The target is the ribonuclease VapC from Alphaproteobacteria, a member of a family of RNA-cleaving toxins.

Target sequence: MAGALLDTHALYWAVSGESRLSSQAVTVFGQSQTDGRLFISPISAWEMSLAAQKRVNALNFGNLSLEEWFSRARKQILFRPLPITQRIAIEAATVAKDTGHRDPADCYMIATARVRKIPVITRDAVILKIAASGYVSAIAC

Starting design, a helical minibinder of 80 residues: MSIKFLLKILRRAVEERKITKEARYAIVLLEIQRKAAISSDLGAQRRYRDKVLGMTDPEEAYEFAKAFLKEAEEEYEKSQ

Co-folded model of the target and the binder:
């Protein structure tokens, strides 16, 4: 049984935006959700919190706090958080070494996907480039 | 996920008379968003998914998709 990990942008767009997804992403998303294997990382809450703090181009949650936003998002999309375990944290450091990419959020996202052996649903060009070499599985969305 | 986007996927499949796996998942995701009882119940979602994916007869799948699209588009337009 597969599953998929939503990166932060994919999560936001799945809930909030009128973004278009690729044909493959729709299938993987639907299969993962109905299997109860659509996952997110706690790193996304951290990233969205930081994005909401920006003075320019702050991420918009309407009149909702981030906690309220996540509560509503769960009612729209059945997703499950995957905790950041010690194994995932160690793997994230290995990802940084192996790829030369040191963005902590991306390293933790890639590490989670590698440890759990699931693809990342993403539009992030850096993650997609790393995936092109076979290092992590990714679904462009 | 955008109802408008999912309807576009389904409409194309119906026009082409080819109800692909993508189109079937578009139906499933639309139903989850349209029916509150399904959106909160993984078992119900799985049963509906199995119904839609289990239509192995292409003509049955096409007629189901066409009828579903008509109903879903009417509901969407009323909500605008």
């Amino acid at each position: 049984m597969a599953g998929a990990l939503l990166d932060t942008h994919a999560l936001y767009w799945a809930v909030s935006g009128e973004s278009r997804l690729s044909s493959q992403a729709v299938t993987v998303f639907g299969q993962s959700q109905t299997d109860g294997r659509l996952f997110i990382s706690p790193i996304s809450a951290w990233e969205m919190s930081l994005a909401a703090q920006k003075r320019v181009n702050a991420l918009n949650f309407g009149n909702l706090s981030l906690e309220e936003w996540f509560s509503r998002a769960r009612k729209q999309i059945l997703f499950r958080p995957l905790p950041i375990t010690q194994r995932i944290a160690i793997e994230a450091a290995t990802v940084a070494k192996d790829t030369g990419h040191r963005d902590p959020a991306d390293c933790y996202m890639i590490a989670t996907a590698r440890v759990r052996k699931i693809p990342v649903i993403t539009r992030d060009a850096v993650i997609l480039k790393i995936a092109a070499s076979g290092y992590v599985s990714a679904i462009a969305c | 996920m955008s109802i408008k986007f999912l309807l576009k996927i389904l409409r194309r499949a119906v026009e082409e008379r080819k109800i692909t796996k993508e189109a079937r998942y578009a139906i499933v995701l639309l139903e989850i968003q349209r029916k509150a009882a399904i959106s909160s119940d993984l078992g119900a979602q799985r049963r509906y998914r199995d119904k839609v994916l289990g239509m192995t007869d292409p003509e049955e799948a096409y007629e189901f998709a066409k009828a579903f699209l008509k109903e879903a588009e009417e509901e969407y337009e009323k909500s605008q």

The site centres on the target helix spanning Ser23 to Asp35, flanked by Ala14 to Leu21 and by Gly36 and Gln76 to Leu78. All structures and binding effects described here are predictions, and none has been measured. Each mutant is made from the running best, initially the starting design, and compared with it.

Problem: Binder Glu22 rests against target Ser23 and Val26, while binder Arg46 hydrogen-bonds to the backbone of target Thr34 and Asp35. What does E22N/R46H do?

Solution: It ranks worse. Asn22 hydrogen-bonds to target Ser23 and Thr27 but leaves Val26, and His46 holds target Thr34 but leaves Asp35. The shorter side chains may give up more than they gain.

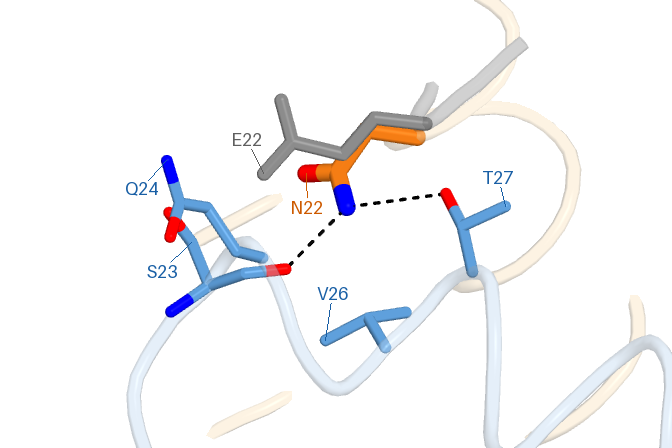
E22N beside target Ser23, Val26 and Thr27, with the old side chain gray, the new one orange and target residues blue. Throughout, dashed lines are the polar contacts of just the one model drawn; only those that persist from model to model count as bonds in the text.

Problem: Binder Ser39 grazes target Lys75 and Leu78, while binder Arg49 hydrogen-bonds to target Thr34 and forms a salt bridge with Asp35. How does S39E/R49P fare?

Solution: This mutant ranks far worse, and no reliable binding arrangement emerges. Proline cannot supply arginine's interactions and tends to break helices, making it the likelier culprit.

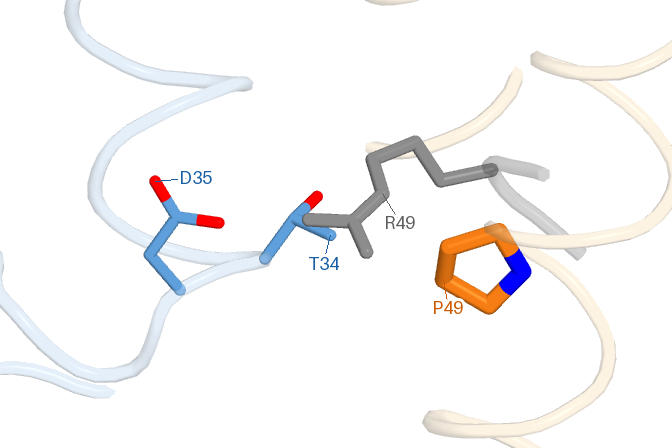
R49P near target Thr34 and Asp35.

Problem: Binder Lys21 touches target Thr27, and binder Tyr25 lies across target Thr27, Gly30 and Gln31. What follows from K21E/Y25E?

Solution: Predicted binding diminishes greatly, leaving the binder's placement uncertain. A charged glutamate may be a poor cover for the flat surface at target Gly30, though the two mutations are not tested separately.

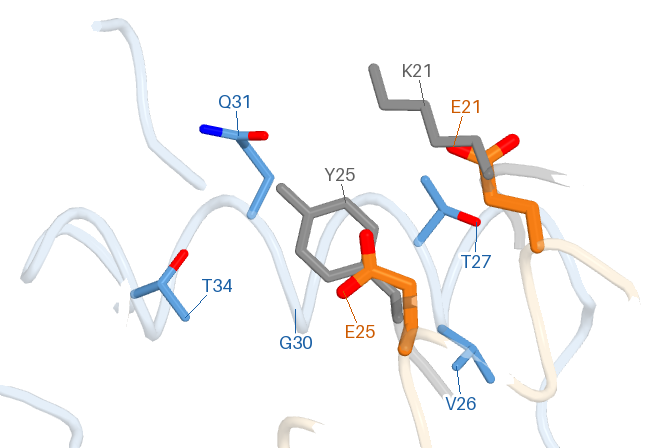
K21E/Y25E near target Thr27, Gly30 and Gln31.

Problem: Binder Phe5 sits against target Arg20, Leu21 and Val26, and binder Tyr25 covers target Gly30. How does F5W/Y25Q compare?

Solution: It ranks far worse, with no trustworthy contacts to inspect. Tryptophan could be too bulky for its place, glutamine too polar, or both.

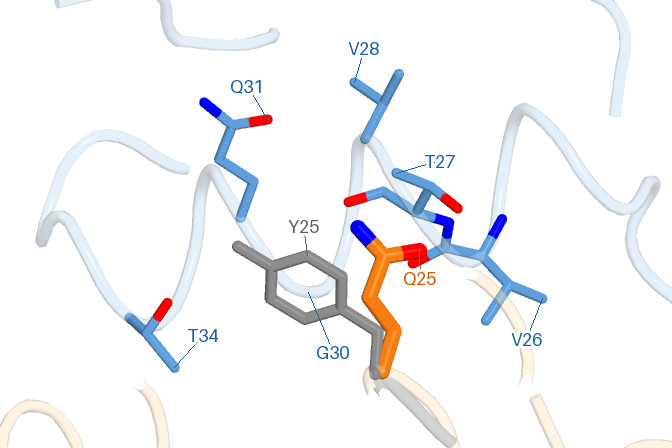
Y25Q, overlaid on the earlier design's pose, near target Thr27, Gly30 and Gln31.

Problem: Binder Tyr25 meets the middle of the target helix, and binder Leu42 meets target Thr34, Gly36 and Leu78. What is the effect of Y25L/L42R?

Solution: The pair is predicted to diminish binding sharply, and the complex cannot be modelled with confidence. Branched leucine may fit the helix poorly, or arginine's charge may be unwelcome beside target Leu78.

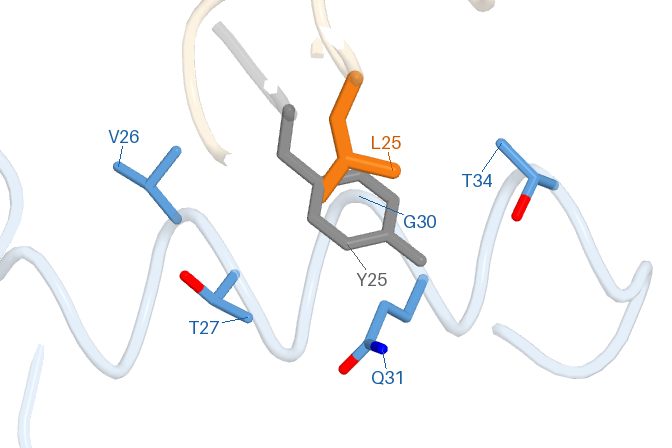
Y25L near target Thr27, Gly30 and Gln31.

Problem: Binder Lys21 contacts target Thr27, and its neighbour Glu22 contacts target Ser23 and Val26. Where does K21I/E22F rank?

Solution: Far worse than the running best. No dependable complex shows why, but two hydrophobic side chains may be ill suited to the hydroxyl groups of target Ser23 and Thr27.

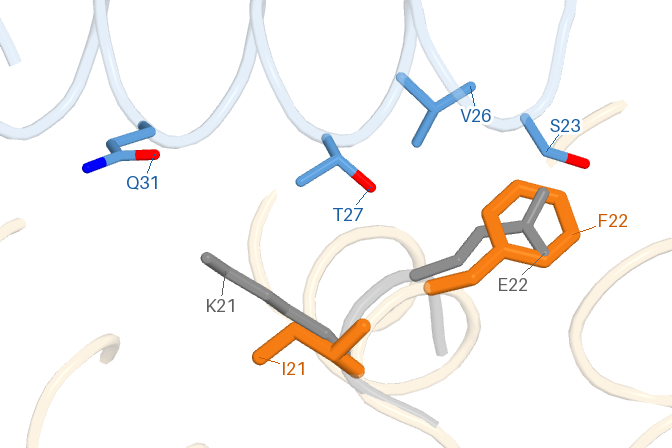
K21I/E22F beside target Ser23, Val26 and Thr27.

Problem: Binder Phe5 touches target Leu21 and Val26 at one end of the site, and binder Arg49 pairs with target Asp35 at the other. What happens with F5W/R49L?

Solution: The mutant ranks far worse and finds no convincing position on the target. Leucine can form neither arginine's salt bridge nor its hydrogen bond. Tryptophan is also suspect, having now appeared in two poorly ranked mutants.

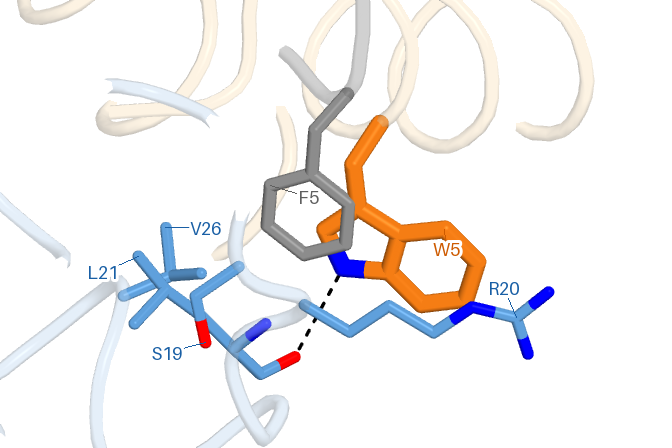
F5W near target Arg20, Leu21 and Val26.

Problem: Binder Lys21 and Tyr25 share target Thr27, and the tyrosine extends to target Gly30 and Gln31. How does K21Y/Y25R do?

Solution: It ranks far worse, and its docking is unclear. The pair still offers a ring and a positive charge, so their locations probably matter. As with glutamate, a charge at binder position 25 may be costly.

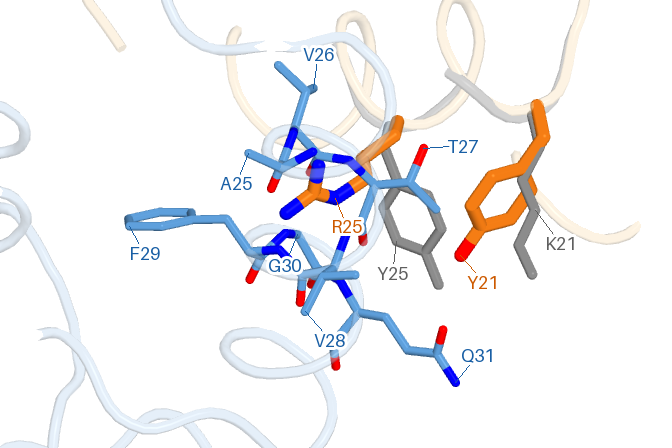
K21Y/Y25R, overlaid on the earlier design's pose, along target Ala25 to Gln31.

Problem: Binder Ile32 and Gln45 only brush target Gln33 and Thr34, with the glutamine also skimming target Leu78. What does I32V/Q45R bring?

Solution: It is predicted to boost binding greatly and becomes the running best. Arg45 hydrogen-bonds to the backbone of target Gln33 and lies against Leu78, while binder Val32 remains peripheral. Binder Arg46 gains a salt bridge to target Asp35 but loses its bond to Thr34, and binder Leu42 leaves target Thr34 and Gly36. Arginine's reach and charge probably suit the exposed carbonyls at the target helix's end, although valine may contribute.

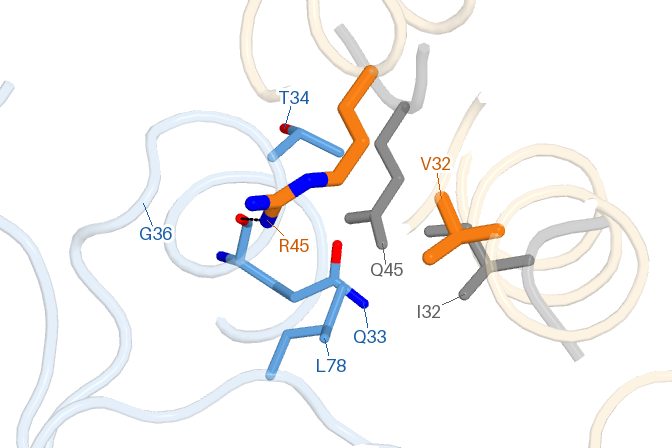
I32V/Q45R near target Gln33, Thr34, Gly36 and Leu78.

Problem: Binder Phe5 now touches target Ser19, Leu21 and Val26, while binder Tyr25 still covers target Thr27, Gly30 and Gln31. What about F5Y/Y25M?

Solution: This mutant ranks better, and both mutations carry forward. Tyr5 leans on target Arg20 and hydrogen-bonds to the backbone of Leu21, while Met25 lies over target Val26, Thr27 and Gly30. Binder Met1 gains contacts with target Ala14 and Gln76, though binder Arg12 approaches the like-charged target Arg20. The added hydroxyl and methionine's flexible, nonpolar chain could each help.

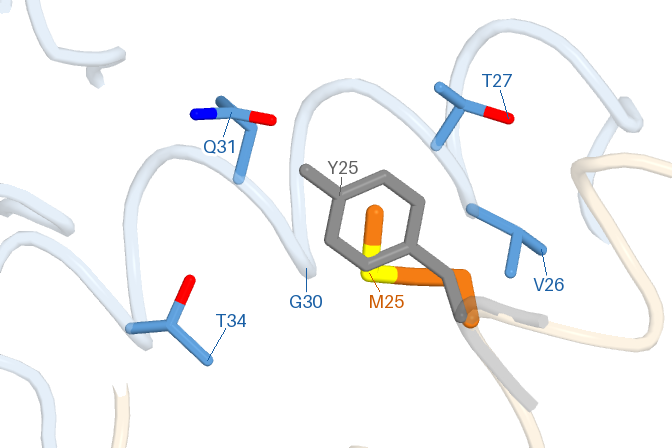
Y25M beside target Val26, Thr27 and Gly30.

Problem: Binder Arg46 and Arg49 both form salt bridges with target Asp35, and Arg49 also engages target Gln31 and Thr34. How does R46Y/R49Y fare?

Solution: Predicted binding falls steeply, with no well-defined complex. Tyrosine can donate a hydrogen bond but carries no positive charge, so the lost pairing with target Asp35 is a plausible cause.

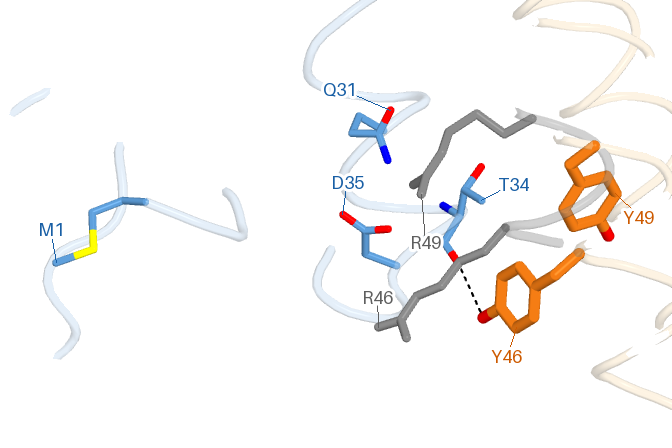
R46Y/R49Y near target Gln31, Thr34 and Asp35.

Problem: Binder Met1 nestles among target Ala14, Leu21, Val26 and Phe29, its backbone bonding to target Gln76. Binder Glu22 touches target Ser23 and Val26. What does M1I/E22H change?

Solution: The mutant ranks worse. His22 keeps glutamate's partners, while Ile1 retains target Leu21 and Phe29 but loses Val26 and Gln76. The backbone bond to target Ala14 shifts from binder Ser2 to Ile1. Isoleucine may fill this hydrophobic patch less well, though losing glutamate's charge could also matter.

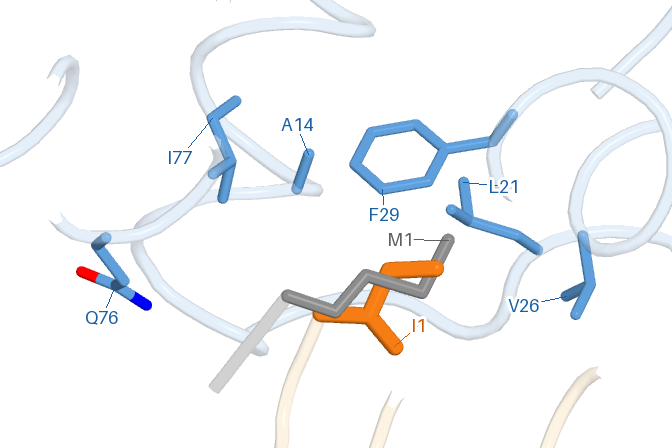
M1I among target Ala14, Leu21, Val26, Phe29 and Gln76.

Problem: Binder Lys21 rests on target Thr27, and binder Val28 just reaches target Thr34. What comes of K21L/V28D?

Solution: It ranks far worse, and the binder cannot be placed reliably. Aspartate is a weak helix former and is costly to shield from water, so it may unsettle the binder's second helix. Leucine could share the blame.

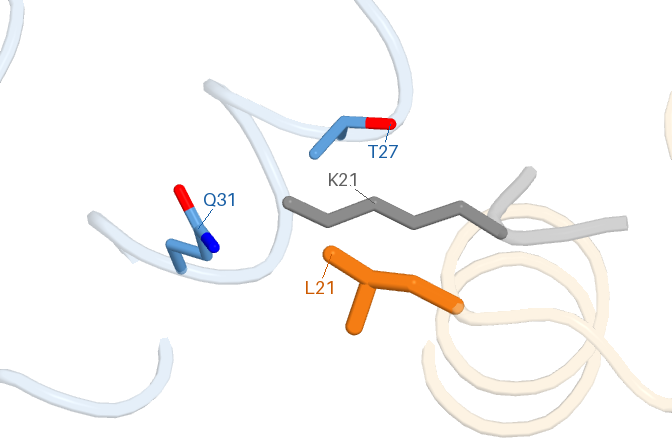
K21L near target Thr27 and Gln31.

Problem: The binder's own Gln33 skims target Gln76. Binder Arg45 bonds to the backbone of target Gln33 and touches Thr34 and Leu78. How does Q33M/R45Q compare?

Solution: The pair is predicted to diminish binding greatly. Met33 stays marginal, while Gln45 loses the hydrogen bond and only grazes the target. Binder Met1 and Ser2 also lose their contacts with target Ala14. This supports a major role for Arg45, though again it changes alongside another residue.

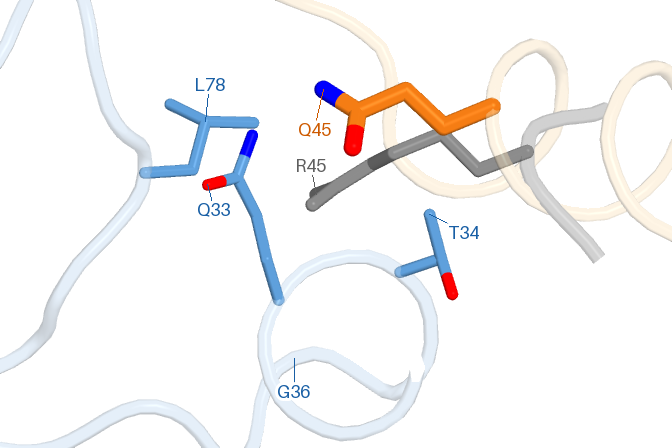
R45Q near target Gln33, Thr34 and Leu78.

Problem: Binder Lys21 touches target Thr27, and binder Gln33 makes slight contact with target Gln76. Where does K21E/Q33N rank?

Solution: It ranks better and takes over as the running best. Both new residues keep the same partners. Binder Ile9 gains target Val26 as binder Met25 leaves it, and binder Met1 loses target Ala14 and Gln76. These contacts do not clearly explain the gain. Because K21E is accommodated here, Y25E looks the likelier problem in K21E/Y25E, although the surrounding sequence differs.

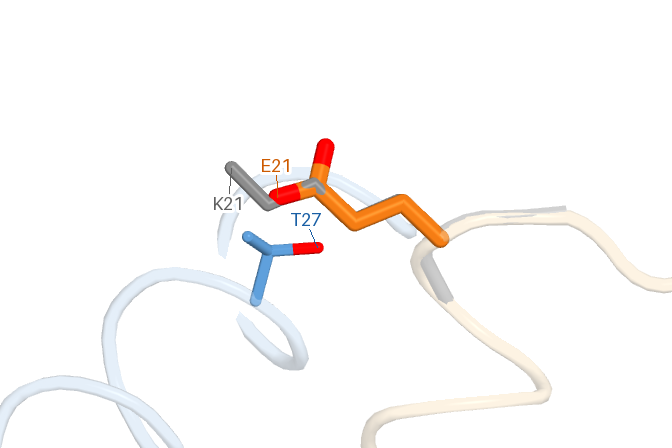
K21E beside target Thr27.

Problem: Binder Lys18, in a loop, and Glu77, in the fifth helix, make no lasting contact with the target. What does K18D/E77R do?

Solution: It ranks about the same, and the running best stays. Neither new residue engages the target consistently, which probably explains why reversing their charges matters little.

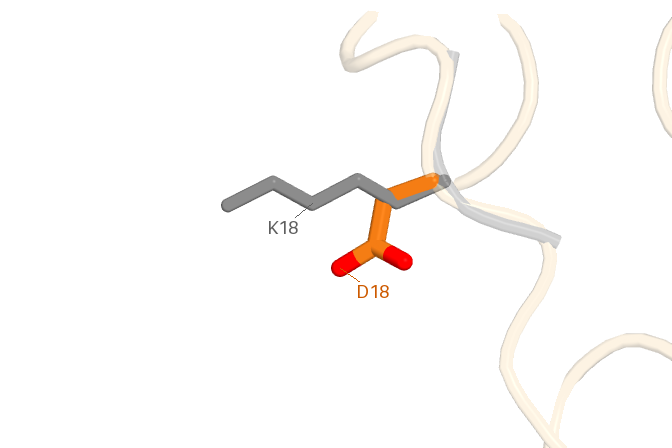
K18D, with no target residue close enough to be drawn.

Problem: Binder Glu22 lies against target Ser23 and Val26, and binder Val28 sits at the fringe of target Thr34. What is the effect of E22Y/V28E?

Solution: This mutant ranks far worse, with no credible docking. It echoes earlier pairs containing E22F or V28D, suggesting that a large ring at binder position 22, an acid at 28, or both are unfavourable.

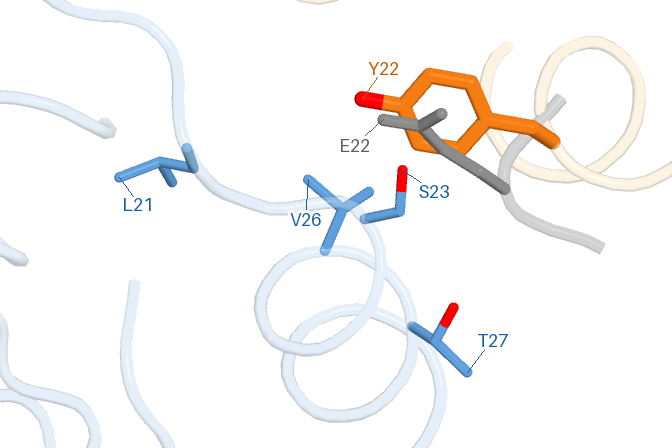
E22Y near target Ser23, Val26 and Thr27.

The overall best design carries F5Y/K21E/Y25M/I32V/Q33N/Q45R. It ranks far better than the start, and its interface is predicted with confidence.

Final sequence: MSIKYLLKILRRAVEERKITEEARMAIVLLEVNRKAAISSDLGARRRYRDKVLGMTDPEEAYEFAKAFLKEAEEEYEKSQ

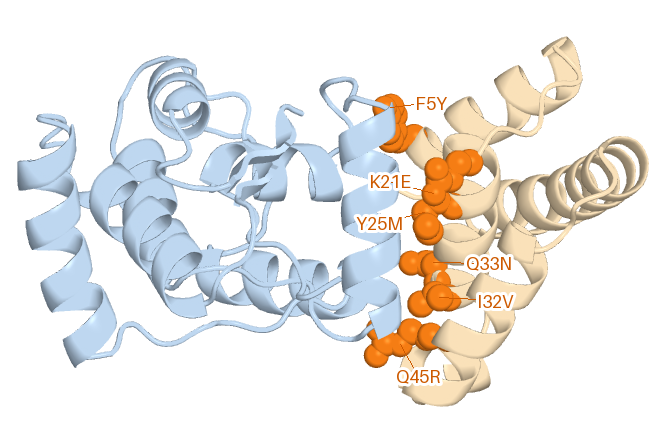
The whole final complex, with the target pale blue, the binder pale orange and side chains that differ from the start as orange spheres.

The predictions favour a binder that covers the target helix and holds both ends, though every mutation was paired, so preferences at single positions are inferences. At one end, they favour long, positive side chains: binder Arg45 reaches the backbone of target Gln33, binder Arg46 and Arg49 pair with target Asp35, and Arg49 also hydrogen-bonds to target Thr34. At the other, they favour flexible, hydrophobic binder Met1 against target Leu21, Val26 and Phe29, and binder Tyr5, whose ring brings a hydroxyl to the target backbone. Between them, nonpolar binder Met25 and Leu29 cover target Gly30, while glutamates at binder positions 21 and 22 sit by target Thr27 and Ser23.

The same predictions argue against replacing those three arginines or putting proline in their helix. They also suggest avoiding tryptophan at binder position 5, hydrophobic residues at 21, large rings at 22, acids at 28 and arginine at 42. At position 25, charged residues, glutamine and even leucine appear only in mutants that rank far worse, leaving methionine the best-supported choice.